The target is a DUF305 domain-containing protein from Chitinophagaceae.

Target sequence: MKHILLFFSLAFTLIACNSGSDNAESKTDTTSHTTHTTTDATPAAGENHMKNMHDAMDGSMQQMKSMSMSGDPDHDFAMMMKHHHQGAIDMAKAELAGGTDGKLKQMAQKMIDEQQKENAAFDSFLQSHKPAGNSEYGKKAMGMMTPMSDIKMESGSLDAMFASMMIPHHQDAVKMAQEYLKVGKNAEIKQMAQKVIESQPKEIQELQDWLANHK

Starting minibinder sequence: SEEERREAGRQLRRRIYKDLISKLIELAQEYRAAKAAGDKERMEELKEKIHEAMEEILEAFEELKEYSEKYGFMRPNLQFVPLLFNYVLKSLQ

The predicted pose of the binder on its target:
């Protein structure tokens, strides 16, 4: 409670001394008329991207929690994974927009490309599939998700925030896919779940390695 | 009623993420613009407004946390507010 307010007494130190000793030597700005100028590489974009990254995960979790589980594991996995992928896509877009690390931005672009393709396949399946069954899969899978309150958010950079948030997000996807394969029936959706289990642990390892080398 | 309580909780979340945090981000942008212009009087005014906005966010997050515990909604991530505040304050230097 009141201990949270102690963290923010640091705003007090900004008042004490503001000399603005950033000698930002402006190089050449003779590019032909674009609408953006000195604000392109701004810290203001950074905090907006941090908000967008947070809201992406929070929003995807809210959408998954609001689902009515159909009892059909093929349907429920496809719907849950679609919302889960959209959270990852939106977090990766924030990393592309405001991140600075070339390897993380390359990973983020790959995540966008791959997961958009997977979501298109989920959409195609969901349009033609009539849900049937009484499986507990959807409720069990939802119960395995990491609560938003437990998601680690590394400070210091948008890159660090991205890597630290994406790790548990991917771990949850692997859990959802593993549980689905115990009860899933549709061959295409089972193949997609298997791809998640094969690919996302590799991405987890890459993100963990990045964090270990950039703290 | 239960639905009224859930809607009130959703309104608290919208107030924080749509209104209060967006207001803080906007104030930080105005501060950096004032700094670039050398307007020290406006910089000091905006520092005070930023501090007030941060206090408002902290109070709203505490309210949402208590509401979430009382009614069983998903708790907010409390790491985000310190992370965002540190980023904003650092970006004003």
């Amino acid at each position: 409670m009141k201990h949270i307010l102690l963290f923010f007494s640091l705003a007090f130190t900004l008042i004490a001394c503001n000399s603005g000793s950033d000698n930002a030597e402006s190089k050449t700005d003779t590019t032909s008329h674009t609408t953006h100028t000195t604000t392109d590489a701004t810290p203001a974009a950074g905090e907006n991207h941090m908000k967008n990254m947070h809201d992406a995960m929070d929003g995807s979790m809210q959408q998954m929690k609001s689902m009515s589980m159909s009892g059909d594991p093929d349907h429920d996995f496809a719907m849950m994974m679609k919302h889960h992928h959209q959270g990852a896509i939106d977090m990766a877009k924030a990393e592309l927009a405001g991140g600075t690390d070339g390897k993380l931005k390359q990973m983020a672009q790959k995540m966008i490309d791959e997961q958009q393709k997977e979501n298109a396949a989920f959409d195609s399946f969901l349009q033609s599939h009539k849900p049937a069954g009484n499986s507990e899969y959807g409720k069990k899978a939802m119960g395995m998700m990491t609560p938003m309150s437990d998601i680690k958010m590394e400070s210091g950079s948008l890159d660090a925030m991205f890597a630290s948030m994406m790790i548990p997000h991917h771990q949850d996807a692997v859990k959802m896919a593993q549980e689905y394969l115990k009860v899933g029936k549709n061959a295409e959706i089972k193949q997609m779940a298997q791809k998640v289990i094969e690919s996302q642990p590799k991405e987890i390892q890459e993100l963990q390695d990045w964090l270990a080398n950039h703290k | 009623s239960e639905e009224e309580r859930r809607e009130a909780g959703r309104q608290l979340r919208r107030r924080i993420y749509k209104d209060l945090i967006s207001k803080l981000i906007e104030l930080a942008q105005e501060y950096r613009a004032a700094k670039a212009a050398g307007d020290k009087e406006r910089m000091e005014e905006l520092k005070e407004k930023i501090h007030e906005a941060m206090e408002e966010i902290l109070e709203a997050f505490e309210e949402l946390k208590e509401y979430s515990e009382k009614y069983g909604f998903m708790r907010p991530n409390l790491q985000f507010v310190p992370l965002l505040f540190n980023y904003v304050l650092k970006s004003l230097q």

All structures and effects on binding described here are computed, not measured.

Round 1 gives the binder lysine in place of Tyr17, aspartate in place of Glu62 and tyrosine in place of Phe80, for a large predicted loss. Originally, Tyr17 on helix 1 hydrogen-bonds to the backbone of target Lys51, Glu62 touches target Met1, and Phe80 on helix 3 nestles among target Met50, Lys51, His54, Met153 and Met161. The variant has no reliable pose, so the starting design remains the template.

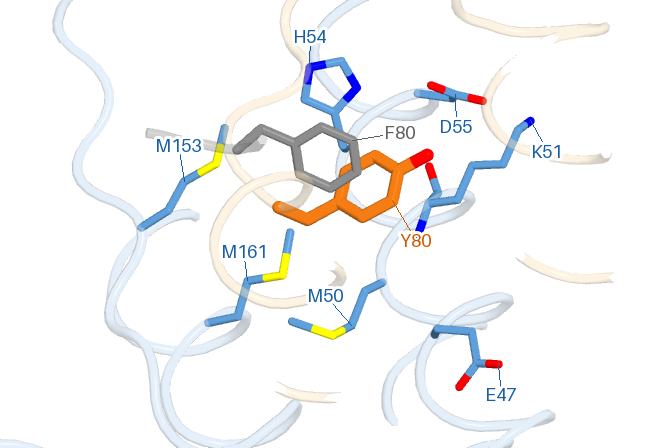
Tyrosine in place of Phe80, overlaid on the earlier pose near target Met50, His54 and Met153, with the old side chain gray, the new one orange and target residues blue. The close-ups each come from a single predicted structure, whose polar contacts are dashed; the discussion ignores those that don't recur across predictions.

Methionine in place of Leu83 and asparagine in place of Tyr87, both on helix 3, are expected to help in round 2. Met83 keeps leucine's partners, target Met50, Met153, Ser155 and Met161, and its flexibility may suit that greasy patch. Asn87 covers less surface than tyrosine but adds a hydrogen bond to target Glu47 as the pose shifts. Either could be responsible, and both enter the template.

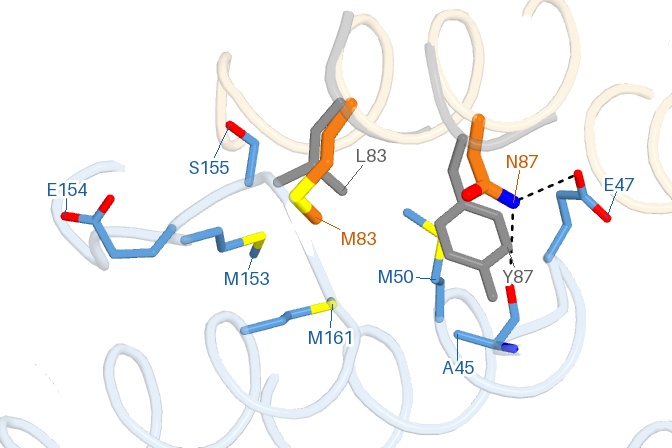
Methionine in place of Leu83 and asparagine in place of Tyr87, near target Glu47, Met50 and Met153.

Round 3 tries aspartate in place of Tyr17, asparagine in place of Leu78 and tyrosine in place of Met83. The predicted loss is large, with no dependable pose. Tyr17 had rested against target His54, while Leu78, in the loop before helix 3, had no stable partner. A rigid ring may fit poorly among the target methionines around position 83, though that change is not tested alone.

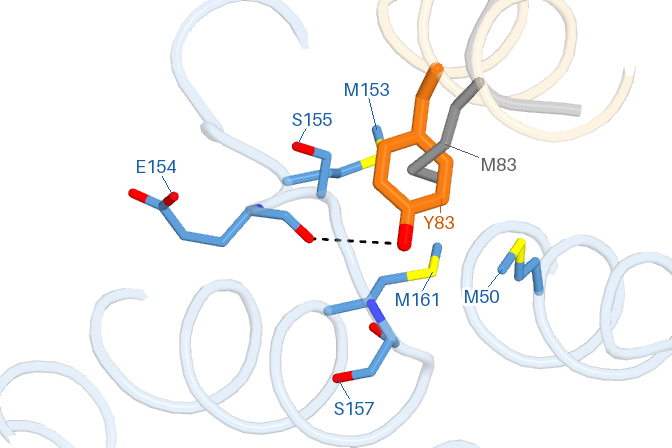
Tyrosine in place of Met83, near target Met50, Met153 and Met161.

Alanine in place of Met54, methionine in place of Glu62 and tyrosine in place of Gln79 are expected to hurt badly in round 4. No convincing pose emerges. Of the three, only Gln79 on helix 3 had a steady contact, a hydrogen bond to the backbone of target Met153, which tyrosine may be unable to reproduce.

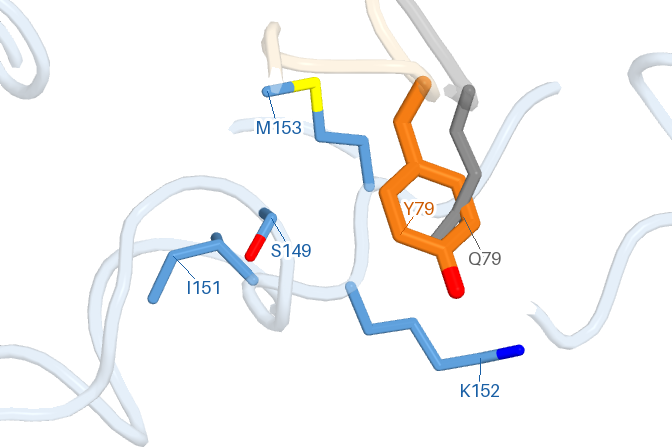
Tyrosine in place of Gln79, overlaid on the earlier pose near target Lys152 and Met153.

In round 5, phenylalanine in place of Tyr71, proline in place of Phe80 and glycine in place of Pro82 bring a large predicted loss. The pose becomes uncertain. Only Phe80 had held the target steadily; proline removes its ring and, together with a flexible glycine nearby, may unsettle helix 3.

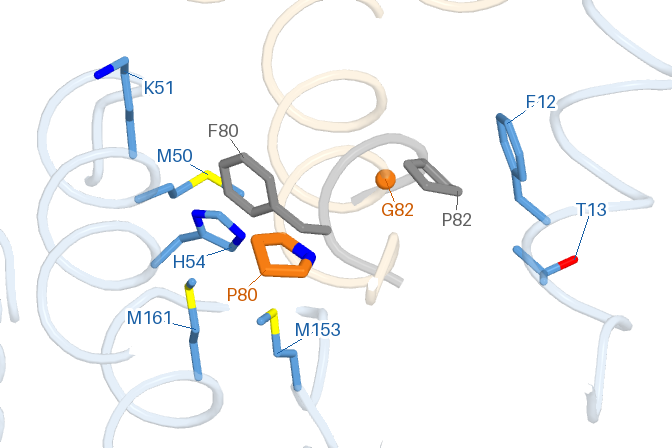
Proline in place of Phe80 and glycine in place of Pro82, overlaid on the earlier pose with target Met50, His54 and Met153.

Round 6 alters helix 1, with leucine in place of Glu7, glutamate in place of Asp19 and glutamate in place of Lys23, and yields a predicted gain. None makes a lasting target contact before or after. The pose shifts, bringing binder Met54 against target Phe8, but the contacts do not really explain the gain. All three join the template.

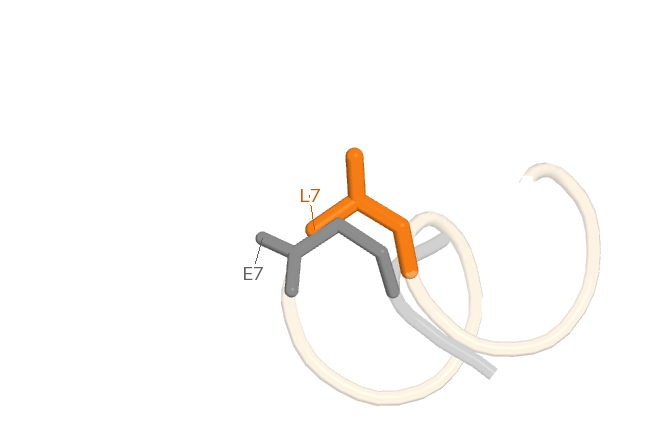
Leucine in place of Glu7, with no target residue close enough to draw.

Lysine in place of Arg75 and tyrosine in place of Phe80 are expected to hurt considerably in round 7. Loop position 75 only grazes target Met148 and Ser149 with either side chain. Tyr80 retains target Lys51, His54 and Met153 but loses Met50 and Met161, perhaps because its hydroxyl is less at home among methionines. Binder Met54 and Leu58 also leave target Phe8.

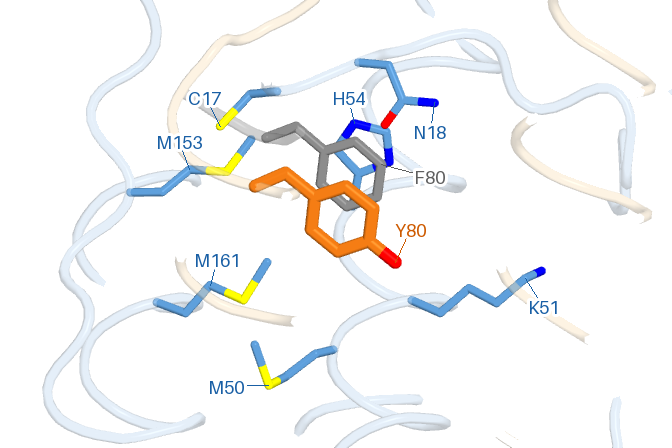
Tyrosine in place of Phe80, near target Met50, Lys51, His54 and Met161.

Round 8 combines serine in place of Leu12 with lysine in place of Arg75 and tyrosine in place of Phe80. This is a predicted loss against the template, though milder than with the pair alone. Ser12 on helix 1, like leucine, has no steady partner, and Tyr80 sheds the same methionines. Serine may act indirectly through the shifted pose, where binder Arg32 hydrogen-bonds to the backbone of target Ala44.

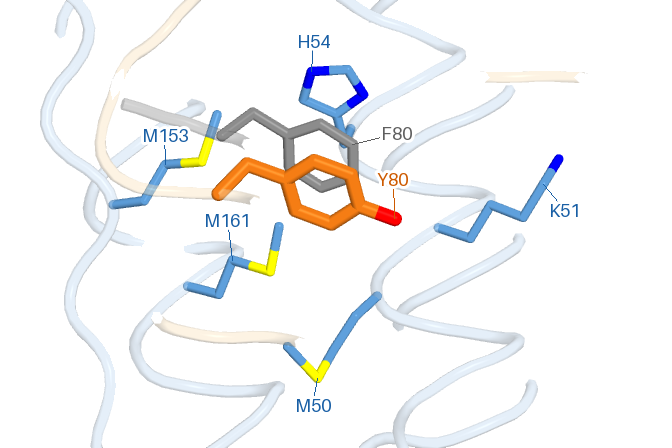
Tyrosine in place of Phe80, with target Met50, His54, Met153 and Met161.

With glutamate in place of Arg32, isoleucine in place of Pro76 and alanine in place of Leu84, round 9 produces a large predicted loss. No trustworthy pose remains. In the template, Arg32 on helix 1 forms a salt bridge with target Glu47, Leu84 leans on that same residue, and Pro76 skims target Ser149. Reversing the charge plausibly turns attraction into repulsion, while alanine offers less packing surface.

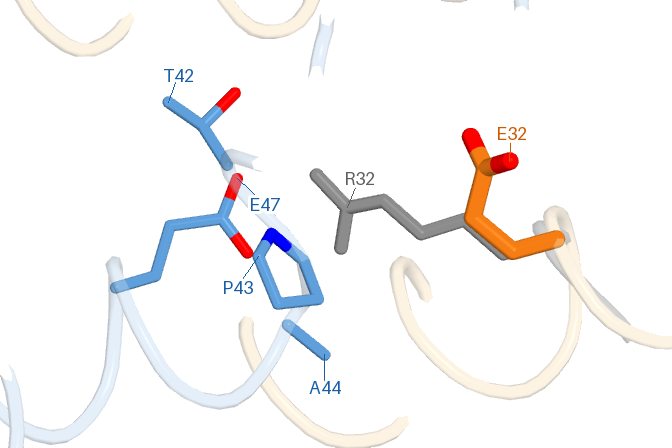
Glutamate in place of Arg32, overlaid on the earlier pose near target Pro43 and Glu47.

Arginine in place of Glu55 and isoleucine in place of Gln79 are expected to hurt greatly in round 10. Position 55 on helix 2 has no steady contact either way. Ile79 still touches target Met153, but its hydrocarbon side chain cannot hydrogen-bond to the backbone there, a likely contributor to the loss.

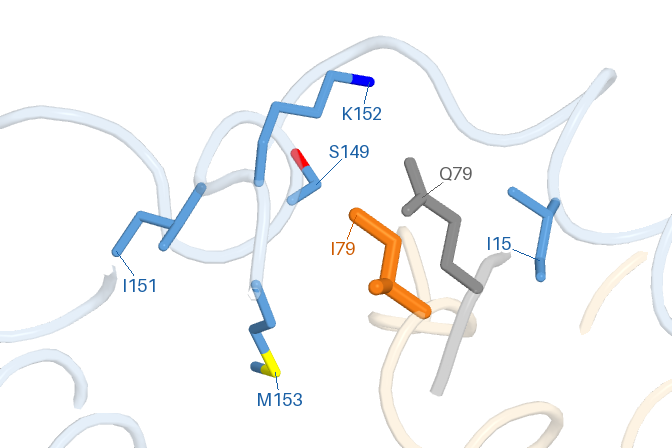
Isoleucine in place of Gln79, near target Ile151, Lys152 and Met153.

Round 11 puts tyrosine in place of Arg10, lysine in place of Arg75 and tyrosine in place of Phe80, for a predicted gain. Arg10 had no stable partner, whereas Tyr10 on helix 1 lies against target Gln62 and hydrogen-bonds to it. In the shifted pose, binder Arg14 takes over from Arg13 in the salt bridge to target Asp58, and binder Tyr17 loses its contacts. Binder Lys75 settles against target Ser149, with which binder Leu78 forms a backbone hydrogen bond. Tyr80 still lacks its two methionine contacts. Since only Tyr10 separates this variant from round 7, it earns the credit in this combination. All three changes pass into the template.

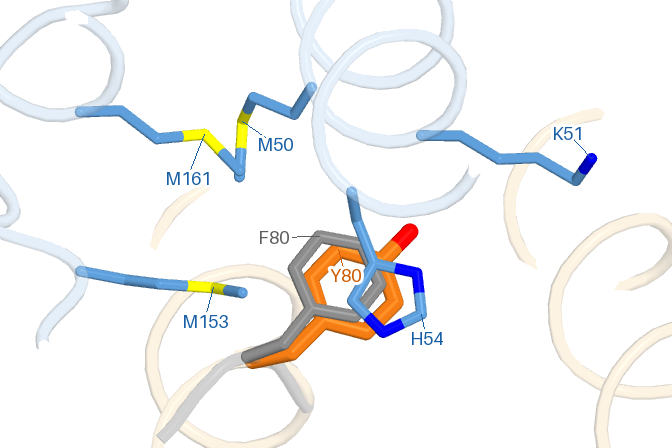
Tyrosine in place of Phe80, shown with target Lys51, His54 and Met153.

Phenylalanine in place of Tyr10, asparagine in place of Arg32 and leucine in place of Gln79 make round 12 a large predicted loss. The binder finds no reliable pose. The changes remove the groups that bonded to target Gln62, Glu47 and the Met153 backbone, respectively, and their individual costs cannot be separated.

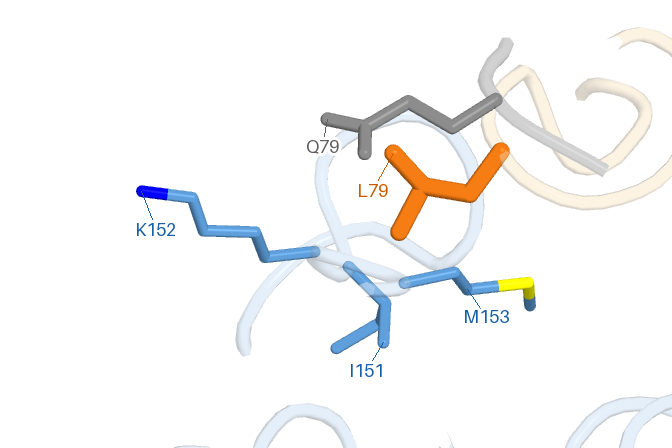
Leucine in place of Gln79, overlaid on the earlier pose near target Lys152 and Met153.

In round 13, histidine in place of Arg32 and isoleucine in place of Leu84 are expected to hurt. Shorter and mostly uncharged, His32 touches target Pro43 but forms no salt bridge with Glu47. Ile84 keeps leucine's contact with that glutamate, while binder Asn87 loses its hydrogen bond to it. Weaker pairing with target Glu47 is a plausible cause.

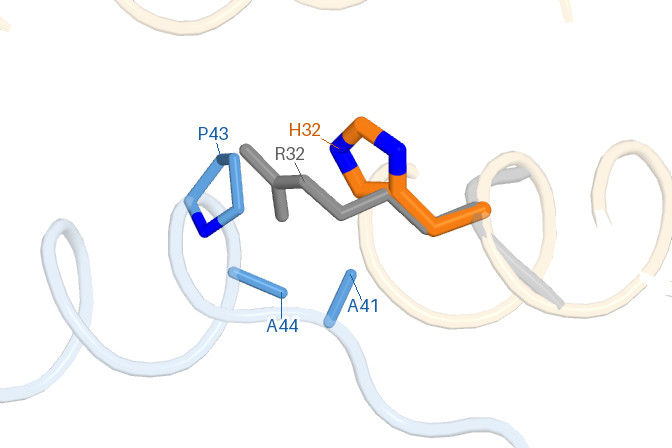
Histidine in place of Arg32, near target Pro43 and Ala44.

Round 14 uses tryptophan in place of Ser22, asparagine in place of Ile25 and histidine in place of Arg32, all on helix 1, at a large predicted loss. The pose is unresolved. Ser22 had brushed target Lys51, and Ile25 had lain against target Glu47 and Lys51. Crowding by tryptophan and poorer packing by asparagine may compound the missing salt bridge.

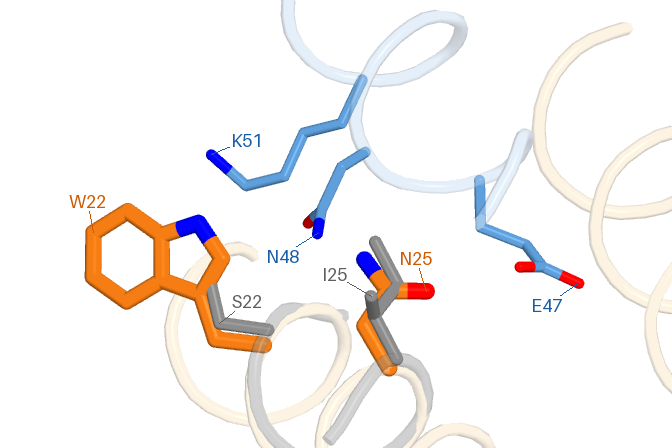
Asparagine in place of Ile25 and tryptophan in place of Ser22, overlaid on the earlier pose near target Glu47, Asn48 and Lys51.

Phenylalanine in place of His51 and alanine in place of Leu58, both on helix 2, leave predicted binding about the same in round 15. Binder position 51 has no steady contact either way, and position 58 trades target Phe7 for Phe8, suggesting that this contact is adaptable. The template stands.

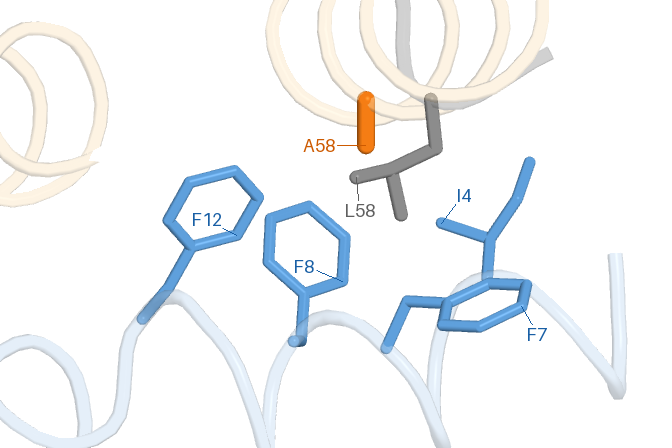
Alanine in place of Leu58, near target Phe7 and Phe8.

The best design is that of round 11, which carries the changes from rounds 2, 6 and 11. It has a confidently modelled interface and a large predicted gain over the start.

Final sequence: SEEERRLAGYQLRRRIYKELISELIELAQEYRAAKAAGDKERMEELKEKIHEAMEEILEAFEELKEYSEKYGFMKPNLQYVPMLFNNVLKSLQ

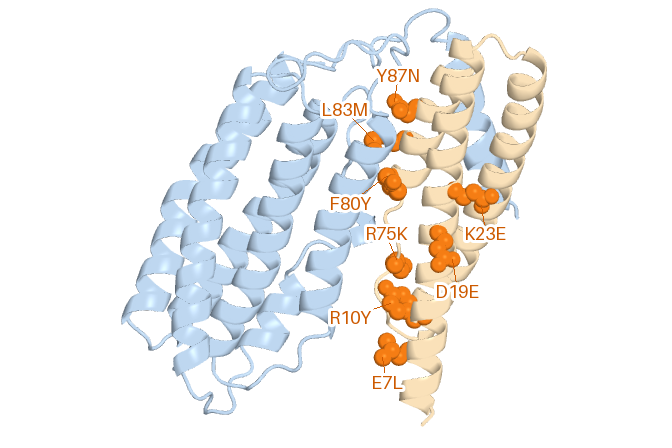
The final complex, with the target pale blue, the binder pale orange and side chains that differ from the start as orange spheres.

The predictions favor a binder that pairs polar anchors with a hydrophobic patch. Target Glu47 is met by a long positive side chain at binder position 32, a small amide at 87 and aliphatic packing from 25, 84 and 88. Further along, target Asp58 pairs with binder Arg14, and target Gln62 with a ring that can hydrogen-bond at position 10. The target backbone from Met148 to Met153 takes hydrogen bonds from the amides of binder Asn77 and Gln79 and the backbone of Leu78. The target's methionine patch suits a flexible hydrophobic residue at binder position 83 and an aromatic at 80, where tyrosine features in a gain only alongside Tyr10.

The predictions argue against giving up the charge at binder position 32 or the amide at 79, and more tentatively against proline at 80, a bulky ring at 83 or a polar residue at 25. Each was tried only with other changes, so these cautions remain inferences.